# Mutating a minibinder against a putative sigma-54 modulation protein

The target is a putative sigma-54 modulation protein from Flavobacteriaceae, possibly just one domain of it.

Target sequence: MHINIQFVKIKNSDALAEFINQQLEKLQNKYEWLIRAEVFIKWESQAIGKDKICEIELSAPGPRIYAEARADNFELAVKNTVAELEQQLKKRKAVFQNH

Starting binder sequence: SPRARRLARRFFRALSAEYPLSAEDILEHVRKHIERVRRRRRGRRARGRLSAEEIAEEAALQLGRVLERHPDLSLFEAWVIFVRILRRVAAAN

Predicted complex (target, then binder):
């Protein structure tokens, strides 16, 4: 899977990028048919609480798979986004197995 | 078989046309998957006997034979089967 990470109007973080890569590599090992991931890391500086945002779009045959999450820190936002993506991937895999 | 080759080519055209995936995205996925399979092997046999292109071609031909026997497969189902074939061919070569 090709992983592209964009820090939207915020400083890049090598540590966060590595964490994102690790999370998505675990997902890819379960769903080897995933082709690409687009990751957007955002900060809403005007928000009160849950001001760290992660958005991820996965590319594969079929409907696009997208999730977003807000949290008080970026790692939690990433973890929650990946968890939602895995819920959607499980549904898609279950449809294949029932045929 | 000419029919198997025709069905495989038709599948990859349909895949590129119907989903927001470029042909380059598909080819890059194939190359990266072959590299991942080959990294798990020990030894120095040029990481296998076949080029990435030869592996992809063989996997595509095998997919074509599956499509001949199972014409009702969806694009997603055929893609998943292709990735499984690709892993097997890359591991053996």

Every structure and outcome here is computed, so the verdicts reflect predictions rather than measured affinities.

## Helix 4 and its neighbours

Problem: The starting binder is the current lead. Its Trp79, on helix 4, hydrogen-bonds to the backbone of target Trp33 and rests against Trp33, Ile35 and Pro61. Does leucine in place of Trp79 improve predicted binding?

Solution: No, predicted binding declines sharply, and the mutant has no reliable pose. Leucine is smaller and lacks the ring NH, losses that the rest of this particular interface apparently cannot absorb.

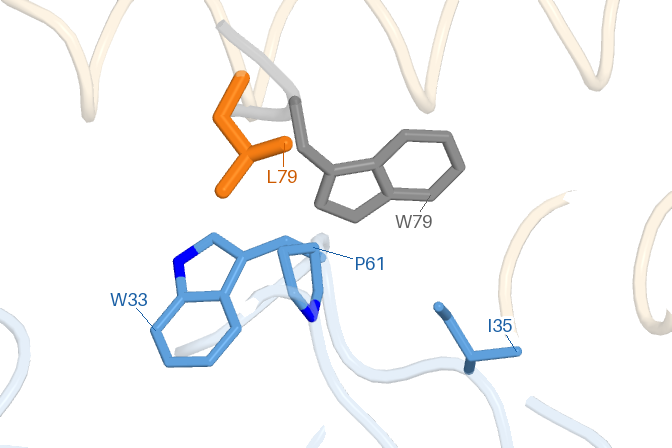
Leucine in place of Trp79 near target Trp33, Ile35 and Pro61, with the old side chain gray, the new one orange and target residues blue. Dashes in these pictures mark polar contacts in a single prediction; a bond that most other predictions lack is treated as absent in the text.

Problem: The binder's Pro20 grazes target Arg36, and its Val80 lies against target Trp33 and Phe96. Are glutamine in place of Pro20 and isoleucine in place of Val80 likely to make it stickier?

Solution: No, it is predicted to be less sticky, with no dependable pose. Glutamine may loosen the loop, or isoleucine may crowd the aromatic rings.

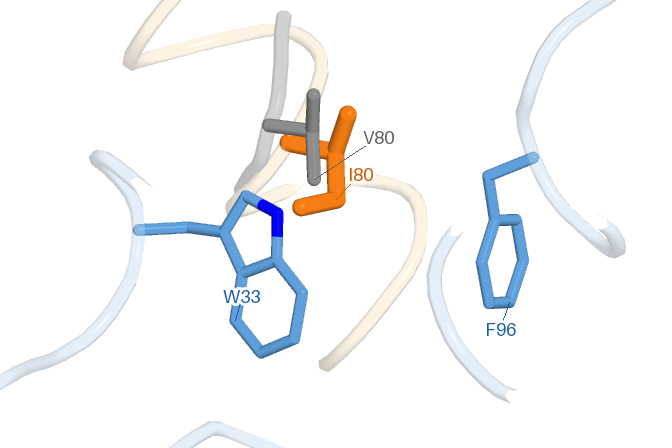
Isoleucine in place of Val80, with target Trp33 and Phe96.

Problem: Binder Asp25 has no lasting contact, while Glu77 leans on target Phe96. What do glutamate in place of Asp25 and asparagine in place of Glu77 do to predicted binding?

Solution: They leave it about the same, and neither is kept. The longer Glu25 forms a salt bridge with target Arg36, while Asn77 only brushes Phe96. The changes may cancel, or both may matter little.

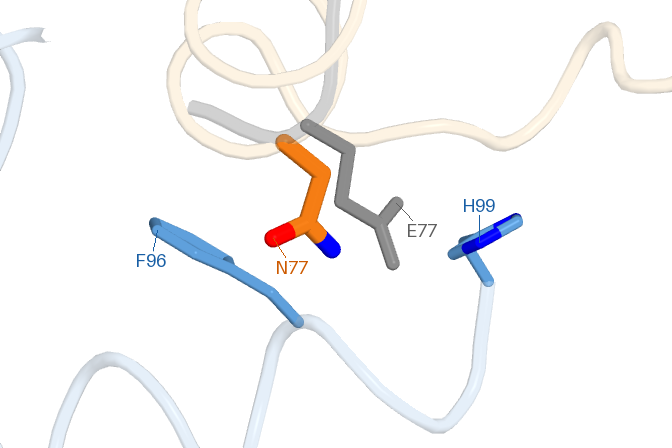
Asparagine in place of Glu77, with target Phe96 and His99.

Problem: Binder Glu77 and Arg84 both touch target Phe96, and Asp25 has no regular partner. Do tryptophan in place of Asp25, tyrosine in place of Glu77 and tryptophan in place of Arg84 weaken or strengthen predicted binding?

Solution: They weaken it, and the pose becomes uncertain. Three bulky rings replacing three charged side chains may be more than this surface can accommodate.

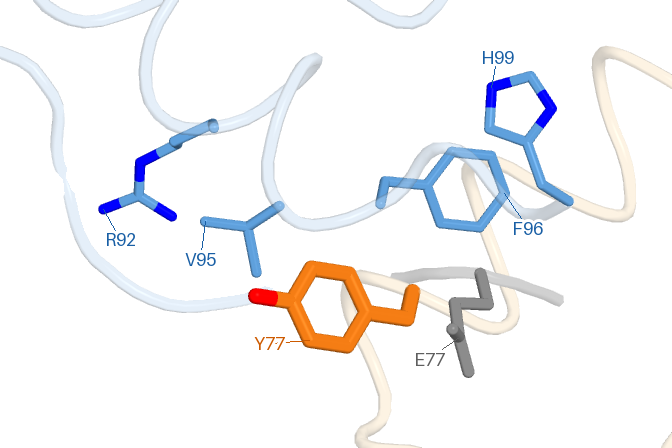
Tyrosine in place of Glu77, with target Arg92, Val95, Phe96 and His99.

Problem: Binder Phe76 nestles against target Trp33, Pro61 and Arg92, Arg87 forms a salt bridge with target Glu32, and Asp25 is unpaired. What would you anticipate from threonine in place of Asp25, tyrosine in place of Phe76 and histidine in place of Arg87?

Solution: A large predicted decline, with no trustworthy pose. Tyrosine's hydroxyl may fit poorly among the target's rings, but no mutation is tested alone.

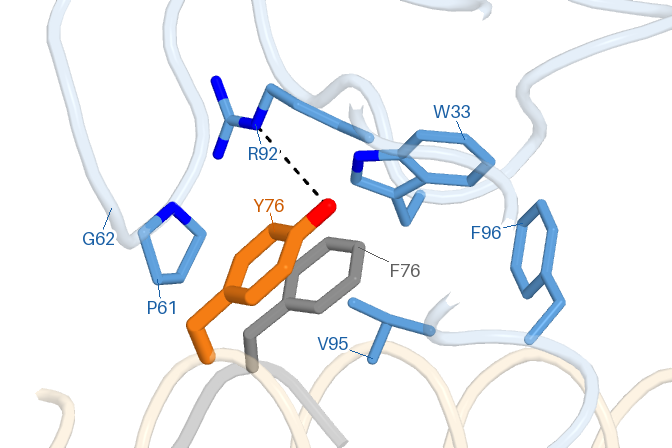
Tyrosine in place of Phe76, with target residues including Trp33, Pro61 and Arg92.

Problem: Binder Tyr19, on helix 1, shares target Pro61 with Phe76, which also meets Trp33 and Arg92. Do phenylalanine in place of Tyr19 and valine in place of Phe76 improve predicted binding?

Solution: No, it is on a par, so the current lead stays. Phe19 touches target Pro61 and Gly62, while Val76 retains only Pro61. Position 76 seems able to manage with a smaller nonpolar group, at least alongside Phe19.

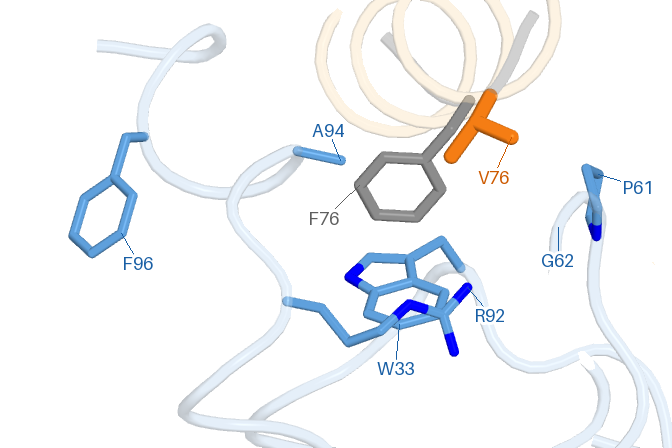
Valine in place of Phe76, with target residues including Trp33, Pro61 and Arg92.

## Helix 2 and the flanking contacts

Problem: On binder helix 2, Lys32 hydrogen-bonds to target His2, Arg36 lies against target Gln28, and Asp25 holds nothing steadily. Are glutamate in place of Asp25, methionine in place of Lys32 and serine in place of Arg36 likely to make the binder stickier?

Solution: No, predicted binding is about unchanged, and the mutant is set aside. Met32 meets target Met1, Glu25 skims target Arg36, and Ser36 has no stable partner. Binder His33 gains a hydrogen bond to the backbone of target Glu32, and binder Arg87 now rests against that glutamate. The gains may offset the losses.

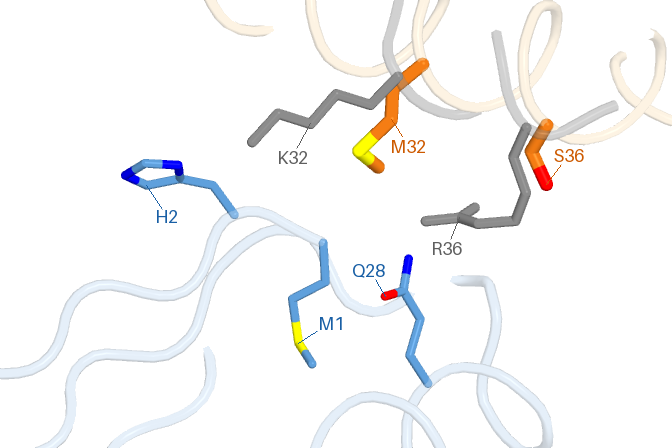
Methionine in place of Lys32 and serine in place of Arg36, with target Met1, His2 and Gln28.

Problem: The binder's loop residue Leu21 touches target Ile35, and its Arg87 pairs with target Glu32. What do alanine in place of Leu21 and alanine in place of Arg87 do to predicted binding?

Solution: They leave it essentially unchanged and are not adopted. Neither alanine holds a contact, which suggests that both original interactions are dispensable here.

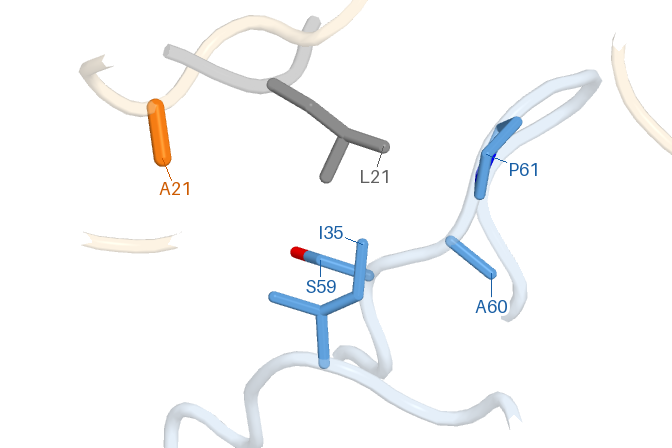
Alanine in place of Leu21, with target Ile35, Ser59, Ala60 and Pro61.

## Helix 4 opposite target Phe96 and Trp33

Problem: Binder Glu77 sits against target Phe96. Does leucine in place of Glu77 weaken or strengthen predicted binding?

Solution: It weakens it. Leu77 still touches Phe96, so the contacts do not explain the drop. This position may simply suit a polar side chain.

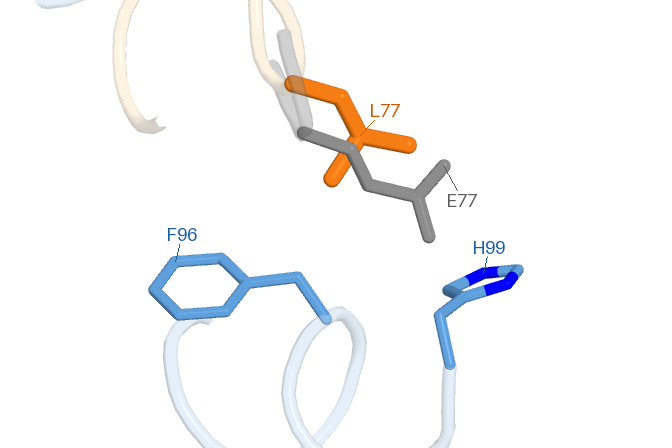
Leucine in place of Glu77, with target Phe96 and His99.

Problem: Binder Trp79 spans target Trp33, Ile35 and Pro61, Glu77 meets Phe96, and Asp25 lacks a partner. What would you anticipate from alanine in place of Asp25, glutamine in place of Glu77 and tyrosine in place of Trp79?

Solution: A steep predicted decline, without a credible pose. Tyrosine is a plausible suspect, since it brings a hydroxyl to a largely nonpolar patch, though the other mutations may contribute.

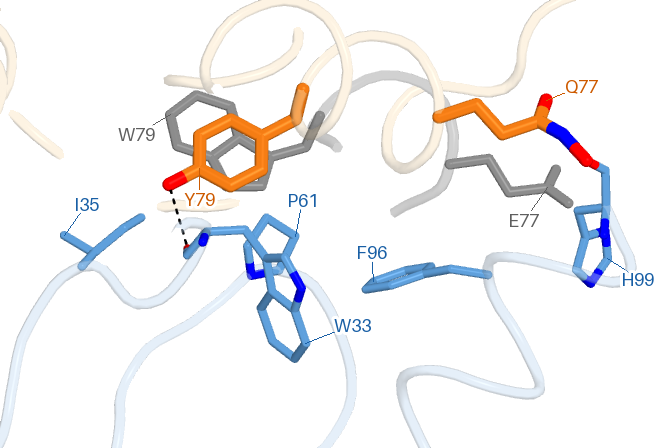
Tyrosine in place of Trp79 and glutamine in place of Glu77, with target Trp33, Ile35, Pro61 and Phe96.

Problem: Binder Trp79 and Val80 both press on target Trp33, the first also reaching Ile35 and Pro61, the second Phe96. Do leucine in place of Trp79 and leucine in place of Val80 improve predicted binding?

Solution: No, it falls heavily, and no pose is convincing. Extra bulk at 80 does not appear to make up for the smaller residue at 79.

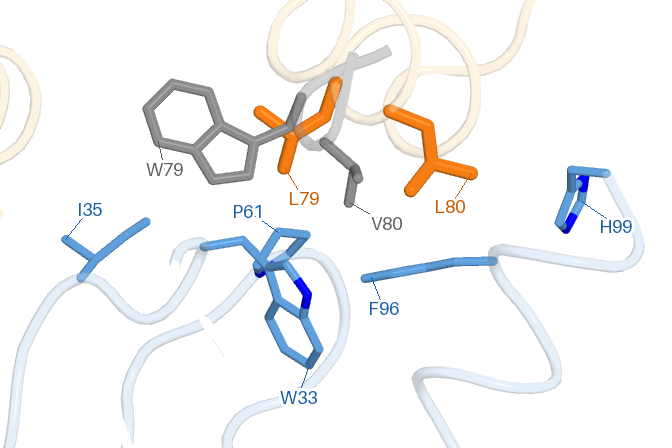
Leucines in place of Trp79 and Val80, with target Trp33, Ile35, Pro61 and Phe96.

Problem: Binder Arg84, within helix 4, lies alongside target Phe96. Is proline in place of Arg84 likely to make the binder stickier?

Solution: No, it is predicted to be less sticky, and its placement is unclear. Proline lacks the backbone NH that a helix relies on, so it probably distorts helix 4.

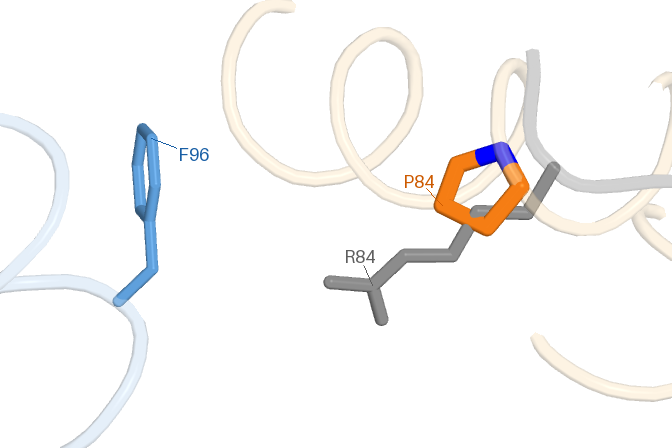
Proline in place of Arg84, with target Phe96.

## Around target Pro61 and Ile35

Problem: Binder Tyr19, Leu21 and Glu77 touch target Pro61, Ile35 and Phe96, respectively. What do phenylalanine in place of Tyr19, tyrosine in place of Leu21 and leucine in place of Glu77 do to predicted binding?

Solution: They impair it, leaving no reliable pose. Leu77 is unfavorable alone and could account for this, though Tyr21 may also crowd the loop.

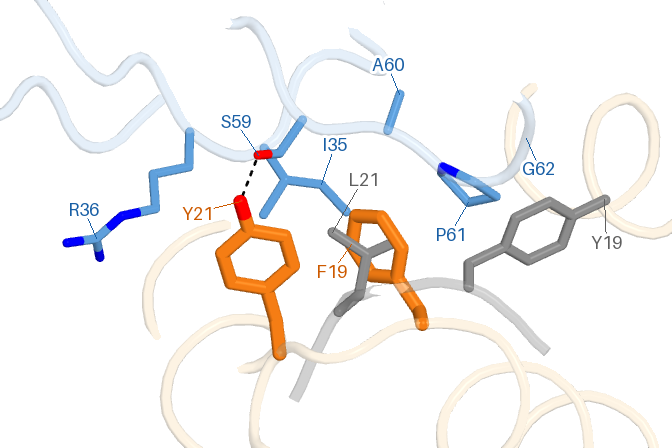
Phenylalanine in place of Tyr19 and tyrosine in place of Leu21, with target residues including Ile35 and Pro61.

Problem: The ring of binder Tyr19 rests on target Pro61. Does asparagine in place of Tyr19 weaken or strengthen predicted binding?

Solution: It strengthens it, and this mutant becomes the current lead. Asn19 makes no lasting contact, so its own interactions do not explain the gain. Removing the ring may let the binder settle differently.

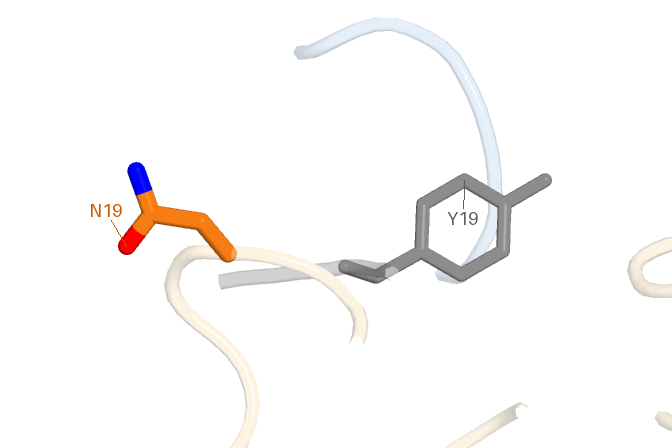
Asparagine in place of Tyr19, with the old binder laid onto the new pose and no target residue close enough to draw.

Problem: In the current lead, His29 on helix 2 hydrogen-bonds to the backbones of target Glu32 and Leu34 and touches Ile35, while binder Leu75 grazes target Pro61. What would you anticipate from phenylalanine in place of His29 and glutamine in place of Leu75?

Solution: A predicted improvement, and both are carried forward. Phe29 lies against target Leu34 and Ile35, Gln75 still only grazes Pro61, and binder Asn19 gains a hydrogen bond to the backbone of target Gly62. A nonpolar ring plausibly suits that Leu34 and Ile35 surface, but the credit belongs to the pair.

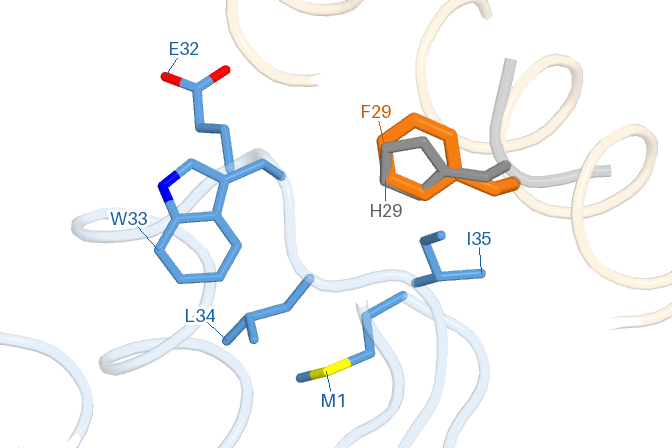
Phenylalanine in place of His29, with target residues including Glu32, Leu34 and Ile35.

Problem: Binder Lys32 hydrogen-bonds to target His2, Glu77 touches Phe96, and Trp79 keeps its backbone bond to Trp33 while covering Trp33, Ile35 and Pro61. Do serine in place of Lys32, glutamine in place of Glu77 and leucine in place of Trp79 improve predicted binding?

Solution: Yes, and all three join the current lead. Ser32 hydrogen-bonds to target Gln28 and the Met1 backbone, Gln77 leaves Phe96, and Leu79 touches Trp33, Ile35 and Pro61. Binder Leu15 gains target Ile35, Leu21 gains target Arg36, and Asn19 swaps its bond to Gly62 for one from its own backbone to target Arg64. Binder Phe76 loses target Arg92, and Val83 loses Trp33.

Leu79, so costly in the starting design's predictions, may fit now because the surrounding contacts have changed. No single mutation can claim the gain.

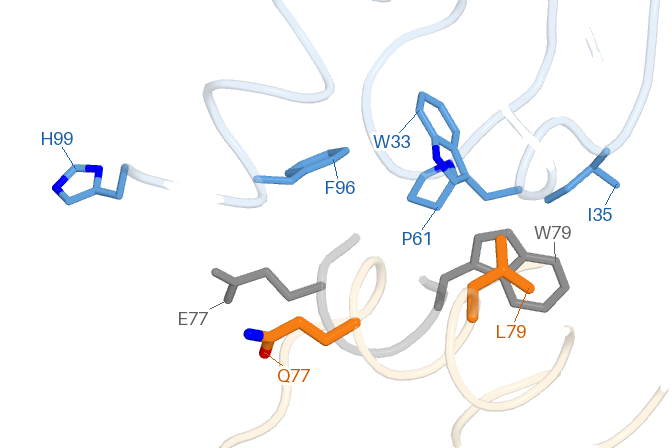
Leucine in place of Trp79 and glutamine in place of Glu77, with target Trp33, Ile35, Pro61 and Phe96.

Problem: Binder Leu79 now sits among target Trp33, Ile35 and Pro61. Is lysine in place of Leu79 likely to make the binder stickier?

Solution: No, it is predicted to be far less sticky, with no dependable pose. Burying a charge against three nonpolar side chains is the likely cost.

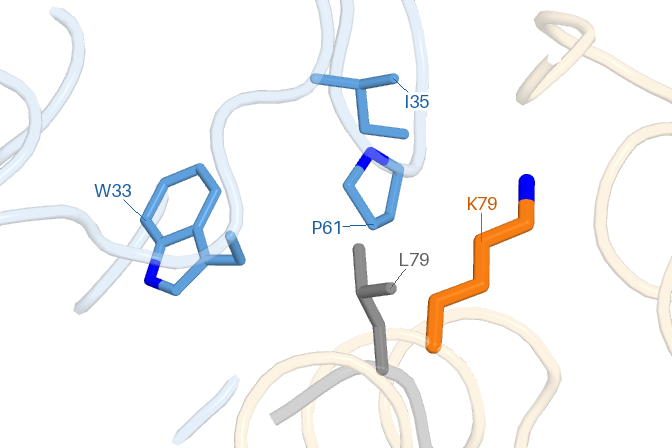
Lysine in place of Leu79, laid onto the earlier design's pose, with target Trp33, Ile35 and Pro61.

## What the target wants

The best design carries Asn19, Phe29, Ser32, Gln75, Gln77 and Leu79. It has a confidently modelled interface and is predicted to bind far better than the start.

Final binder sequence: SPRARRLARRFFRALSAENPLSAEDILEFVRSHIERVRRRRRGRRARGRLSAEEIAEEAALQLGRVLERHPDLSQFQALVIFVRILRRVAAAN

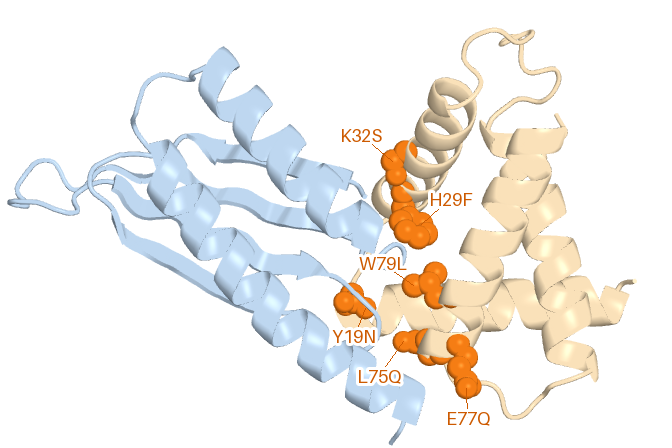
The final complex, with the target pale blue, the binder pale orange and side chains that differ from the start as orange spheres.

The predictions favor nonpolar cover for target Trp33, Leu34, Ile35 and Pro61, supplied by binder Leu15, Leu21, Phe29, Phe76, Leu79 and Val80. Position 79 is especially sensitive: it needs tryptophan in the starting context and accepts leucine only in the remodelled one.

Around this patch, the models favor small polar residues at binder positions 19 and 32. In the final complex, Asn19 hydrogen-bonds to target Ala60 and Arg64, Ser32 to Met1 and Gln28, and binder Asp25 forms a salt bridge with target Arg36. Position 77 seems best kept polar.

The predictions argue against lysine at 79, leucine at 77 and proline at 84. Tyrosine at 76 or 79 and larger side chains at 80 also deserve caution, though they appear only in combined mutants.